Mutating a minibinder against a plant glutathione S-transferase

The target was a glutathione S-transferase from a flowering plant (Pentapetalae), possibly just one domain of it. The binding site was a mostly helical surface of aromatic and aliphatic side chains, with a proline-rich loop and several basic residues.

Target sequence: MGSFMAAWKDGEEREKAIESAQESFAFLEKLIQGKKYFSGEDGIGYLDLALGWIPLCLDIMEEVGGIKLVDAEKFPSLLEWAHNFAEIPLIKERFPPRDALANYFHKIVGLKRSKK

The binder had 94 residues and met the target mainly through its first and third helices.

Starting sequence: SNIADESESIFEEAPRITDQILLLAKNGSKDKKKKRRVRRKLRRLLRRAKAPGPEAWVIIWAFKLQLEIAREVFPTKRQKEILDEYLDDIDKAQ

A model of the two together, with the target as the first chain:
């Protein structure tokens, strides 16, 4: 969740938040290597669900914030997991419209930066 | 200004409440006081989500999906019943 905070920070605070998020992603990258899901090959479990905000929101947050948190060169296994998670039929069928999520994040980031 | 503050608060709080619900359900919690406390937090969040506008509700929808998936994945009746109470609250608030 700390990666969301980078989207509305500026200057040194923003860079520190990006570094912190990328350290967390590096840990997750090592943990997911060799596995389809964090709980293993047979399906998602608690940890996959608790990390579900990554495939649901992170891509849009990067777009809106103009930041790169999850680099495919650095975190290929984590991105593969995110795609596998998003392709689960129940998730794919019920995923919120991406433009609605993007509008929400644009509104927050715009309002936070204008208040600074 | 109030809209910006409420939107940020909803965005920060929804995942924390979702994680608490997921943990209660994963463990099949029998702690009625803890479950009721988390339910009150959820209901407060849902009331607050109506004020900023329809965009804030999209965030509730995103985290509701995590609960719906958990209901499908968690194997026991107790786990599903715990999730159903929170999912019912979200559905009624829509």
């Amino acid at each position: 969740m700390g990666s969301f905070m980078a989207a509305w920070k500026d200057g040194e605070e923003r860079e520190k938040a990006i570094e912190s998020a990328q350290e967390s992603f590096a840990f997750l990258e090592k943990l997911i290597q060799g596995k389809k899901y964090f709980s293993g090959e047979d399906g998602i479990g608690y940890l996959d669900l608790a990390l579900g905000w990554i495939p649901l929101c992170l891509d849009i947050m990067e777009e809106v914030g103009g930041i790169k948190l999850v680099d495919a060169e650095k975190f290929p296994s984590l991105l593969e997991w995110a795609h596998n998670f998003a392709e689960i039929p129940l998730i794919k069928e019920r995923f919120p419209p991406r433009d609605a999520l993007a509008n929400y994040f644009h509104k927050i980031v715009g309002l936070k930066r204008s208040k600074k | 200004s109030n809209i910006a503050d409420e939107s940020e608060s909803i965005f920060e709080e929804a995942p924390r409440i979702t994680d608490q619900i997921l943990l209660l359900a994963k463990n099949g919690s029998k702690d009625k006081k803890k479950k009721r406390r988390v339910r009150r937090k959820l209901r407060r969040l849902l009331r607050r989500a109506k004020a900023p506008g329809p965009e804030a509700w999209v965030i509730i929808w995103a985290f509701k999906l995590q609960l719906e998936i958990a209901r499908e994945v968690f194997p026991t009746k107790r786990q599903k019943e715990i999730l159903d109470e929170y999912l019912d609250d979200i559905d009624k608030a829509q």

Nothing was measured experimentally; all structures and binding effects here were computational predictions. Each candidate was made from the current lead, initially the starting design, and compared with it.

1. A70V made the binder less sticky toward the target in the prediction. Binder A70, on helix 3, had only grazed target L49, and the valine variant could not be placed reliably on the target. The larger, branched side chain may have crowded this spot, but there was no dependable structure to confirm that. The alanine stayed.

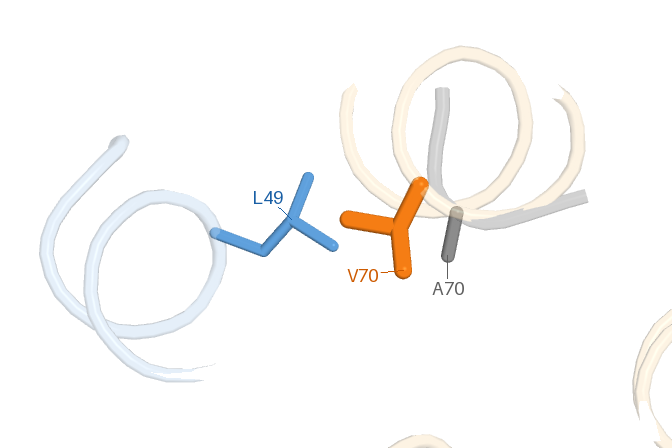
A70V beside target L49, with the variant overlaid on the earlier pose, the old side chain in gray, the new one in orange and the target in blue. These views use one predicted model apiece and draw its polar contacts as dashes; a bond that most other predictions lack is treated as absent in the text.

2. E8N/E55I was set against the current lead, and its predicted binding was inferior. Binder E8, on helix 1, had formed a salt bridge with target K112, while E55, in a binder loop, had paired with target K107 and rested against Y104. The variant's placement was uncertain. Removing two negative charges opposite lysines was a plausible cause, though neither mutation could be blamed alone. Both were dropped.

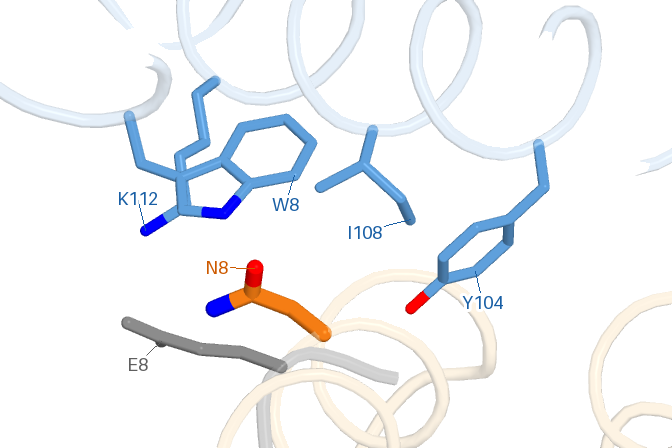
E8N with target W8, Y104, I108 and K112.

3. I69V seemed to help predicted binding a great deal. On helix 3, valine touched the same hydrophobic target residues as isoleucine had: L49, L90 and I91. Elsewhere, binder D19 gained a hydrogen bond to target Y46 and binder L22 reached target A50, while binder F11 lost touch with target Y104. Trimming one carbon may have let the helices settle more comfortably. This became the current lead.

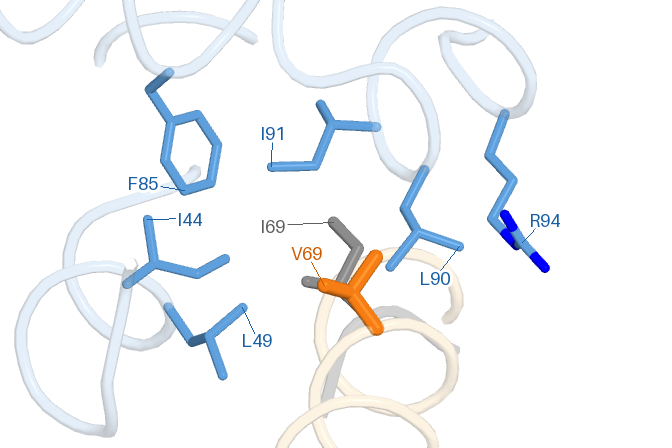
I69V with target I44, L49, F85, L90, I91 and R94.

4. V73D left the modelled binder far less sticky. Binder V73, at the end of helix 3, had leaned on target I44. Aspartate found no lasting contact, and the binder sat differently on the target. A carboxylate is costly to strip of water beside a hydrocarbon side chain, which probably disfavored the original arrangement. Valine was kept.

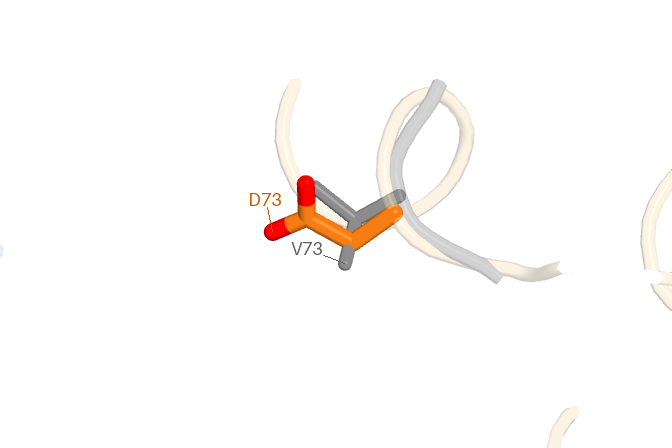
V73D, with the earlier binder overlaid on the variant's pose.

5. K26I, compared with the current lead, came out inferior in computed binding. Both side chains at this helix 1 position lay against target Y46, so the contacts did not explain the drop. Lysine's long, flexible chain may simply have suited the ring better, and it stayed.

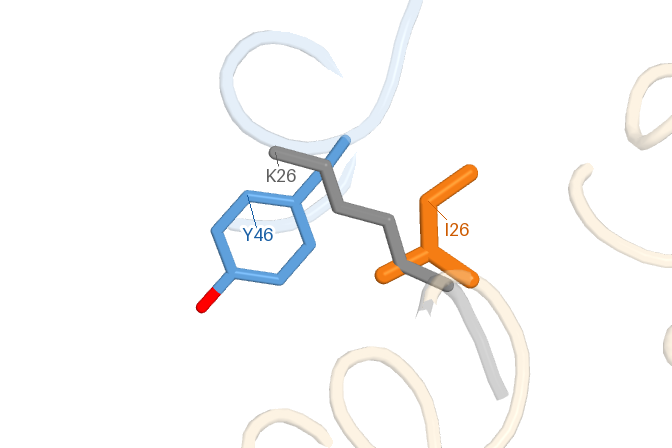
K26I beside target Y46.

6. I59M appeared to hurt binding in the model. On helix 3, methionine kept isoleucine's contacts with target Y104 and F105. Binder W61 picked up target F95, and binder E8 lost target M5. That trade gave no clear explanation, although fixing a more flexible side chain in place could have carried a cost. The mutation was discarded.

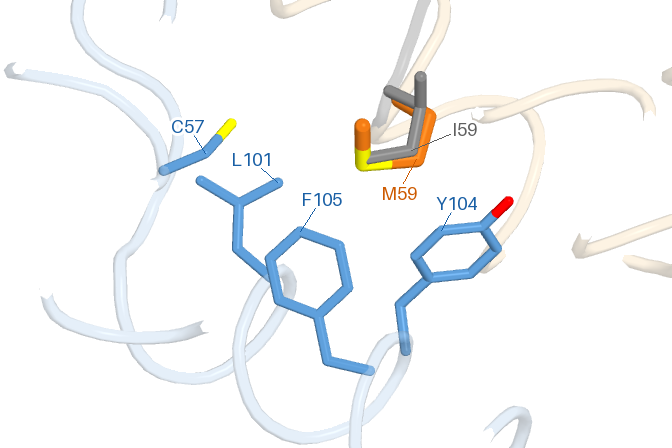
I59M with target C57, L101, Y104 and F105.

7. E68D was predicted to make the binder stickier. Binder E68, on helix 3, had lain along target R94 and formed a salt bridge with it, whereas the shorter aspartate hardly reached the arginine. Meanwhile, binder E8 gained a hydrogen bond to target W8. The local contacts did not account for the gain, but this salt bridge was apparently dispensable. E68D was carried forward.

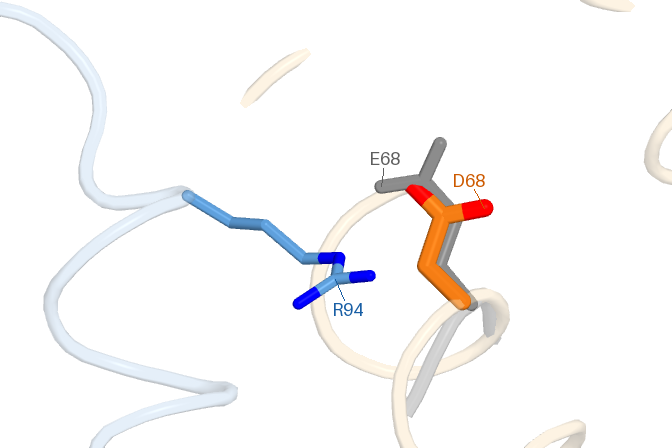
E68D beside target R94.

8. S7M was weighed against the current lead, and its modelled binding was superior. Methionine on helix 1 preserved serine's backbone hydrogen bond to target Y104 and its contacts with Y104 and I108, and it also reached target K107. Binder I3 and A56 now met target L111 and Y104, respectively, and binder G53 made a backbone hydrogen bond to target K107. Packing was lost between binder E8 and target K112, and between binder I59 and target F105. The longer nonpolar chain probably covered this target helix more fully, and it joined the current lead.

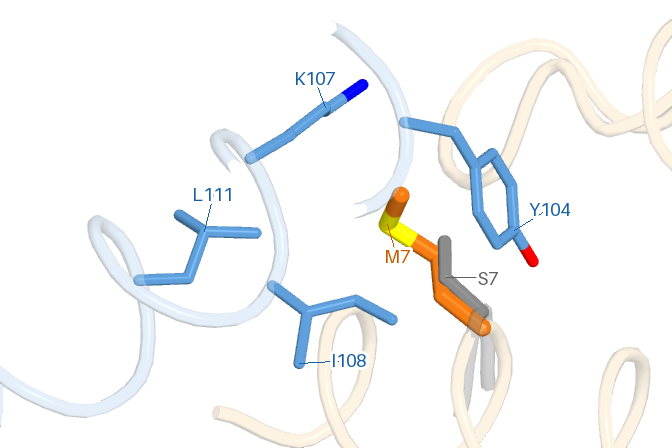
S7M with target Y104, K107, I108 and L111.

9. F63V/Q66F looked helpful for predicted binding. Both positions lay on helix 3, and binder residue 63 touched target W53 before and after. Binder Q66 had contacted target L49 and hydrogen-bonded to its backbone; phenylalanine instead nestled against target G52, W53, L56 and F85. Binder F11 and P15 also reached target W53, and binder V58 reached target P96, while binder F11, L65 and F74 lost target M5, I91 and L49, respectively. Fuller hydrophobic packing around the tryptophan was a likely reason, though neither mutation was tested alone. Both were carried forward.

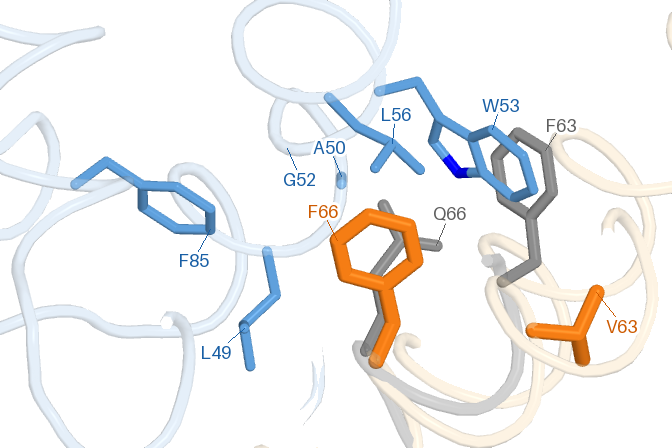
F63V/Q66F with target L49, A50, G52, W53, L56 and F85.

10. E12K/W61E left the binder about as sticky as before in the calculation. On helix 1, residue 12 touched target M5 with either charge. On helix 3, binder W61 had covered target P96 and P97 and hydrogen-bonded to the backbone of target R94, while glutamate kept only the P96 contact. Binder F11 regained target M5, and binder V58 lost target P96. Why the losses cost so little was unclear, and opposing effects could have cancelled. The current lead was unchanged.

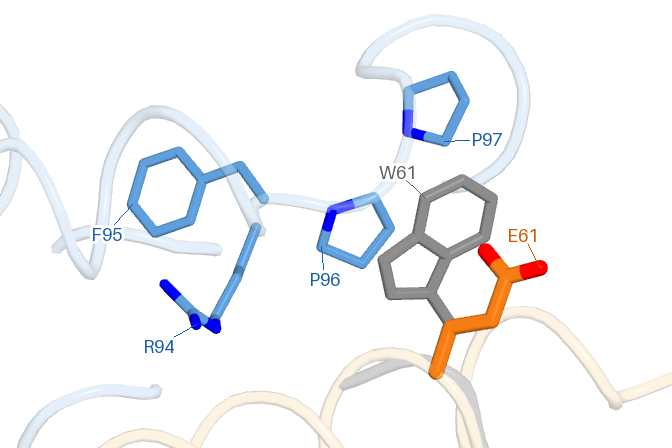
W61E with target R94, F95, P96 and P97.

11. F66L was set against the current lead, and their predicted binding was indistinguishable. Leucine held on to target W53 and L56, gave up G52 and F85, and added L49. Binder F11 and F74 regained target M5 and L49, respectively, while binder V58 lost target P96. This patch apparently accepted a sizeable hydrophobic residue with or without a ring. Phenylalanine stayed.

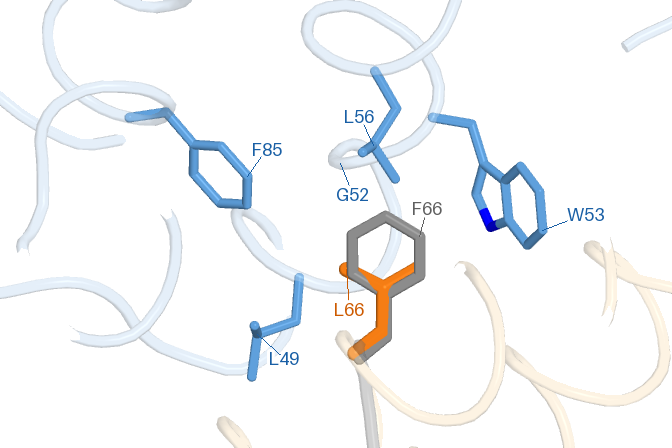
F66L with target L49, G52, W53, L56 and F85.

12. F74S seemed not to matter for computed binding. In the loop after helix 3, phenylalanine had rested on target Y46, and serine hydrogen-bonded to it instead. That tyrosine also gained a contact with binder A25 but lost binder L23 and the hydrogen bond from binder D19. These exchanges may have balanced out, and the mutation was not kept.

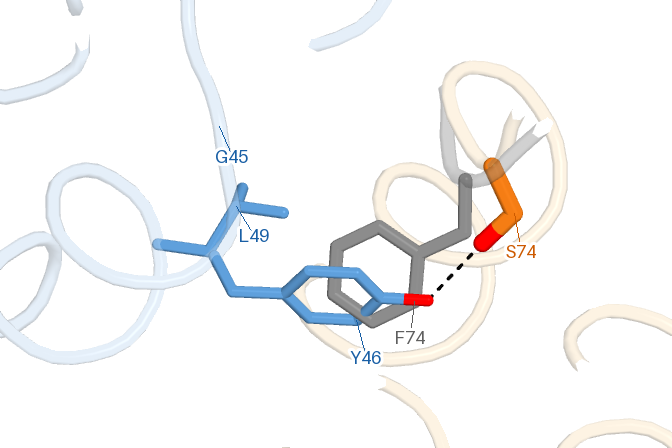
F74S with target G45, Y46 and L49.

13. P15I made the modelled binder neither more nor less sticky. Isoleucine on helix 1 kept proline's contacts with target M1 and W53 and added target F4, while binder F74 regained target L49. Replacing a proline often steadies a helix, but neither that nor the extra contacts brought an evident benefit, so proline remained.

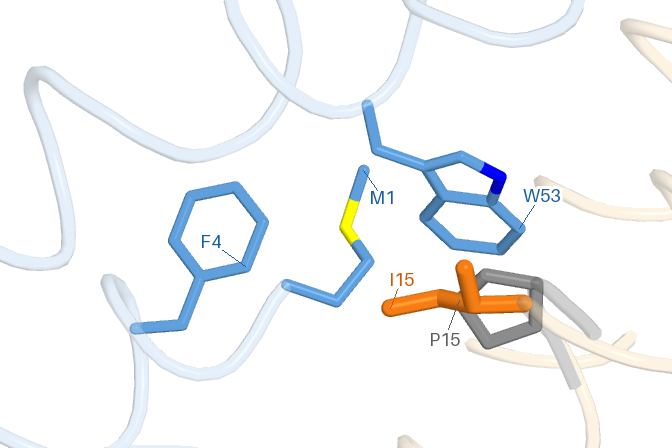
P15I with target M1, F4 and W53.

14. V58H, compared with the current lead, was about equal in predicted binding. Valine on helix 3 had touched target P96, A100, L101 and Y104. Histidine retained only A100, although binder I59 gained target W53. The contacts did not explain this tolerance, and valine was retained.

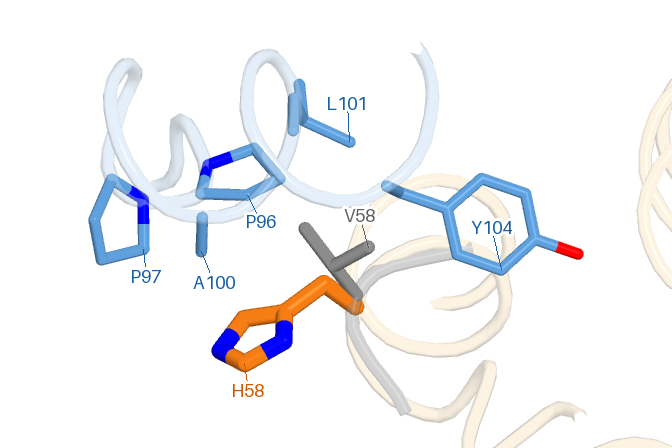
V58H with target P96, P97, A100, L101 and Y104.

15. A56G/W57F appeared to make no real difference to modelled binding. At the start of helix 3, alanine's contact with target Y104 dwindled with glycine, and phenylalanine did not maintain tryptophan's contact with target A100. Binder E55 now met target Y104, binder F11 met target M5, and the backbone hydrogen bond to target K107 passed from binder G53 to P52. The neighboring binder loop may have compensated. Neither mutation was adopted.

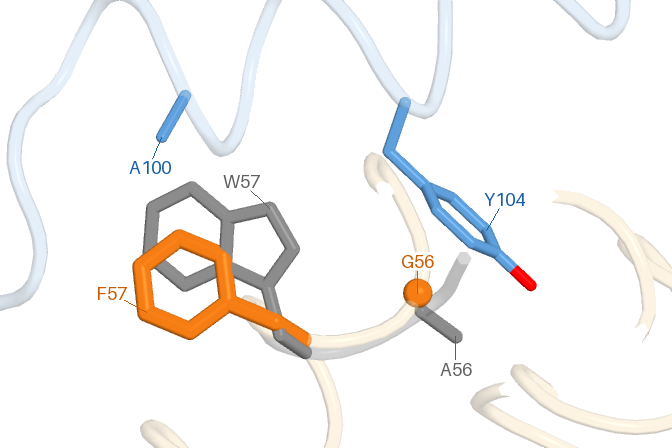
A56G/W57F with target A100 and Y104.

16. F74Y left predicted stickiness essentially unchanged. Either ring in this binder loop lay against target Y46, and the added hydroxyl found no new partner, which probably explained the tie. The current lead stood.

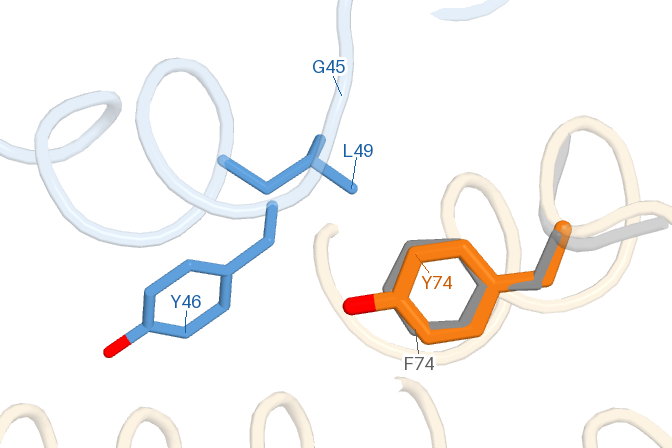
F74Y with target G45, Y46 and L49.

The best design overall was candidate 9, carrying S7M/F63V/Q66F/E68D/I69V, and it was predicted to bind far better than the start.

Final sequence: SNIADEMESIFEEAPRITDQILLLAKNGSKDKKKKRRVRRKLRRLLRRAKAPGPEAWVIIWAVKLFLDVAREVFPTKRQKEILDEYLDDIDKAQ

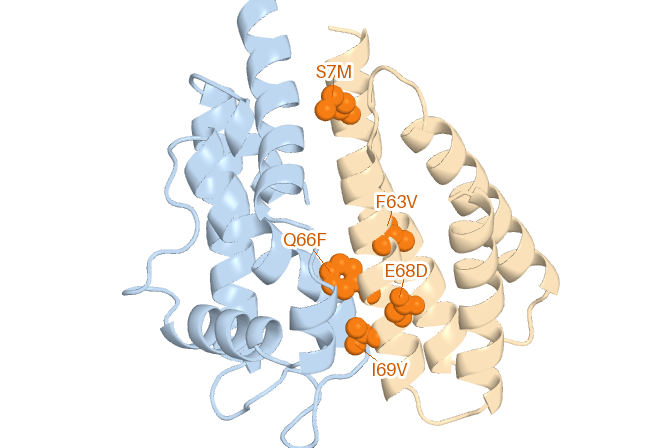
The whole final complex, with the target in pale blue, the binder in pale orange and the side chains that differ from the start as orange spheres.

For this target, the predictions favored a hydrophobic binder face with carefully sized side chains. On helix 3, that meant valine rather than isoleucine at 69, facing target L49, L90 and I91, and isoleucine rather than methionine at 59. It also meant phenylalanine or leucine at 66, together with valine at 63, around target W53. On helix 1, they favored methionine at 7 against target Y104, K107 and I108, and lysine over isoleucine at 26. Binder F11 lay among several target aromatics but was never varied.

Binder positions 15, 58 and 74 tolerated the replacements tried, as did the pairs 12/61 and 56/57, and aspartate was preferred at 68 despite the lost salt bridge. The predictions argued against enlarging binder A70 to valine, against removing the binder's E8 and E55 charges together near the target's lysines, and most strongly against putting aspartate at binder position 73, beside the target's hydrophobic surface.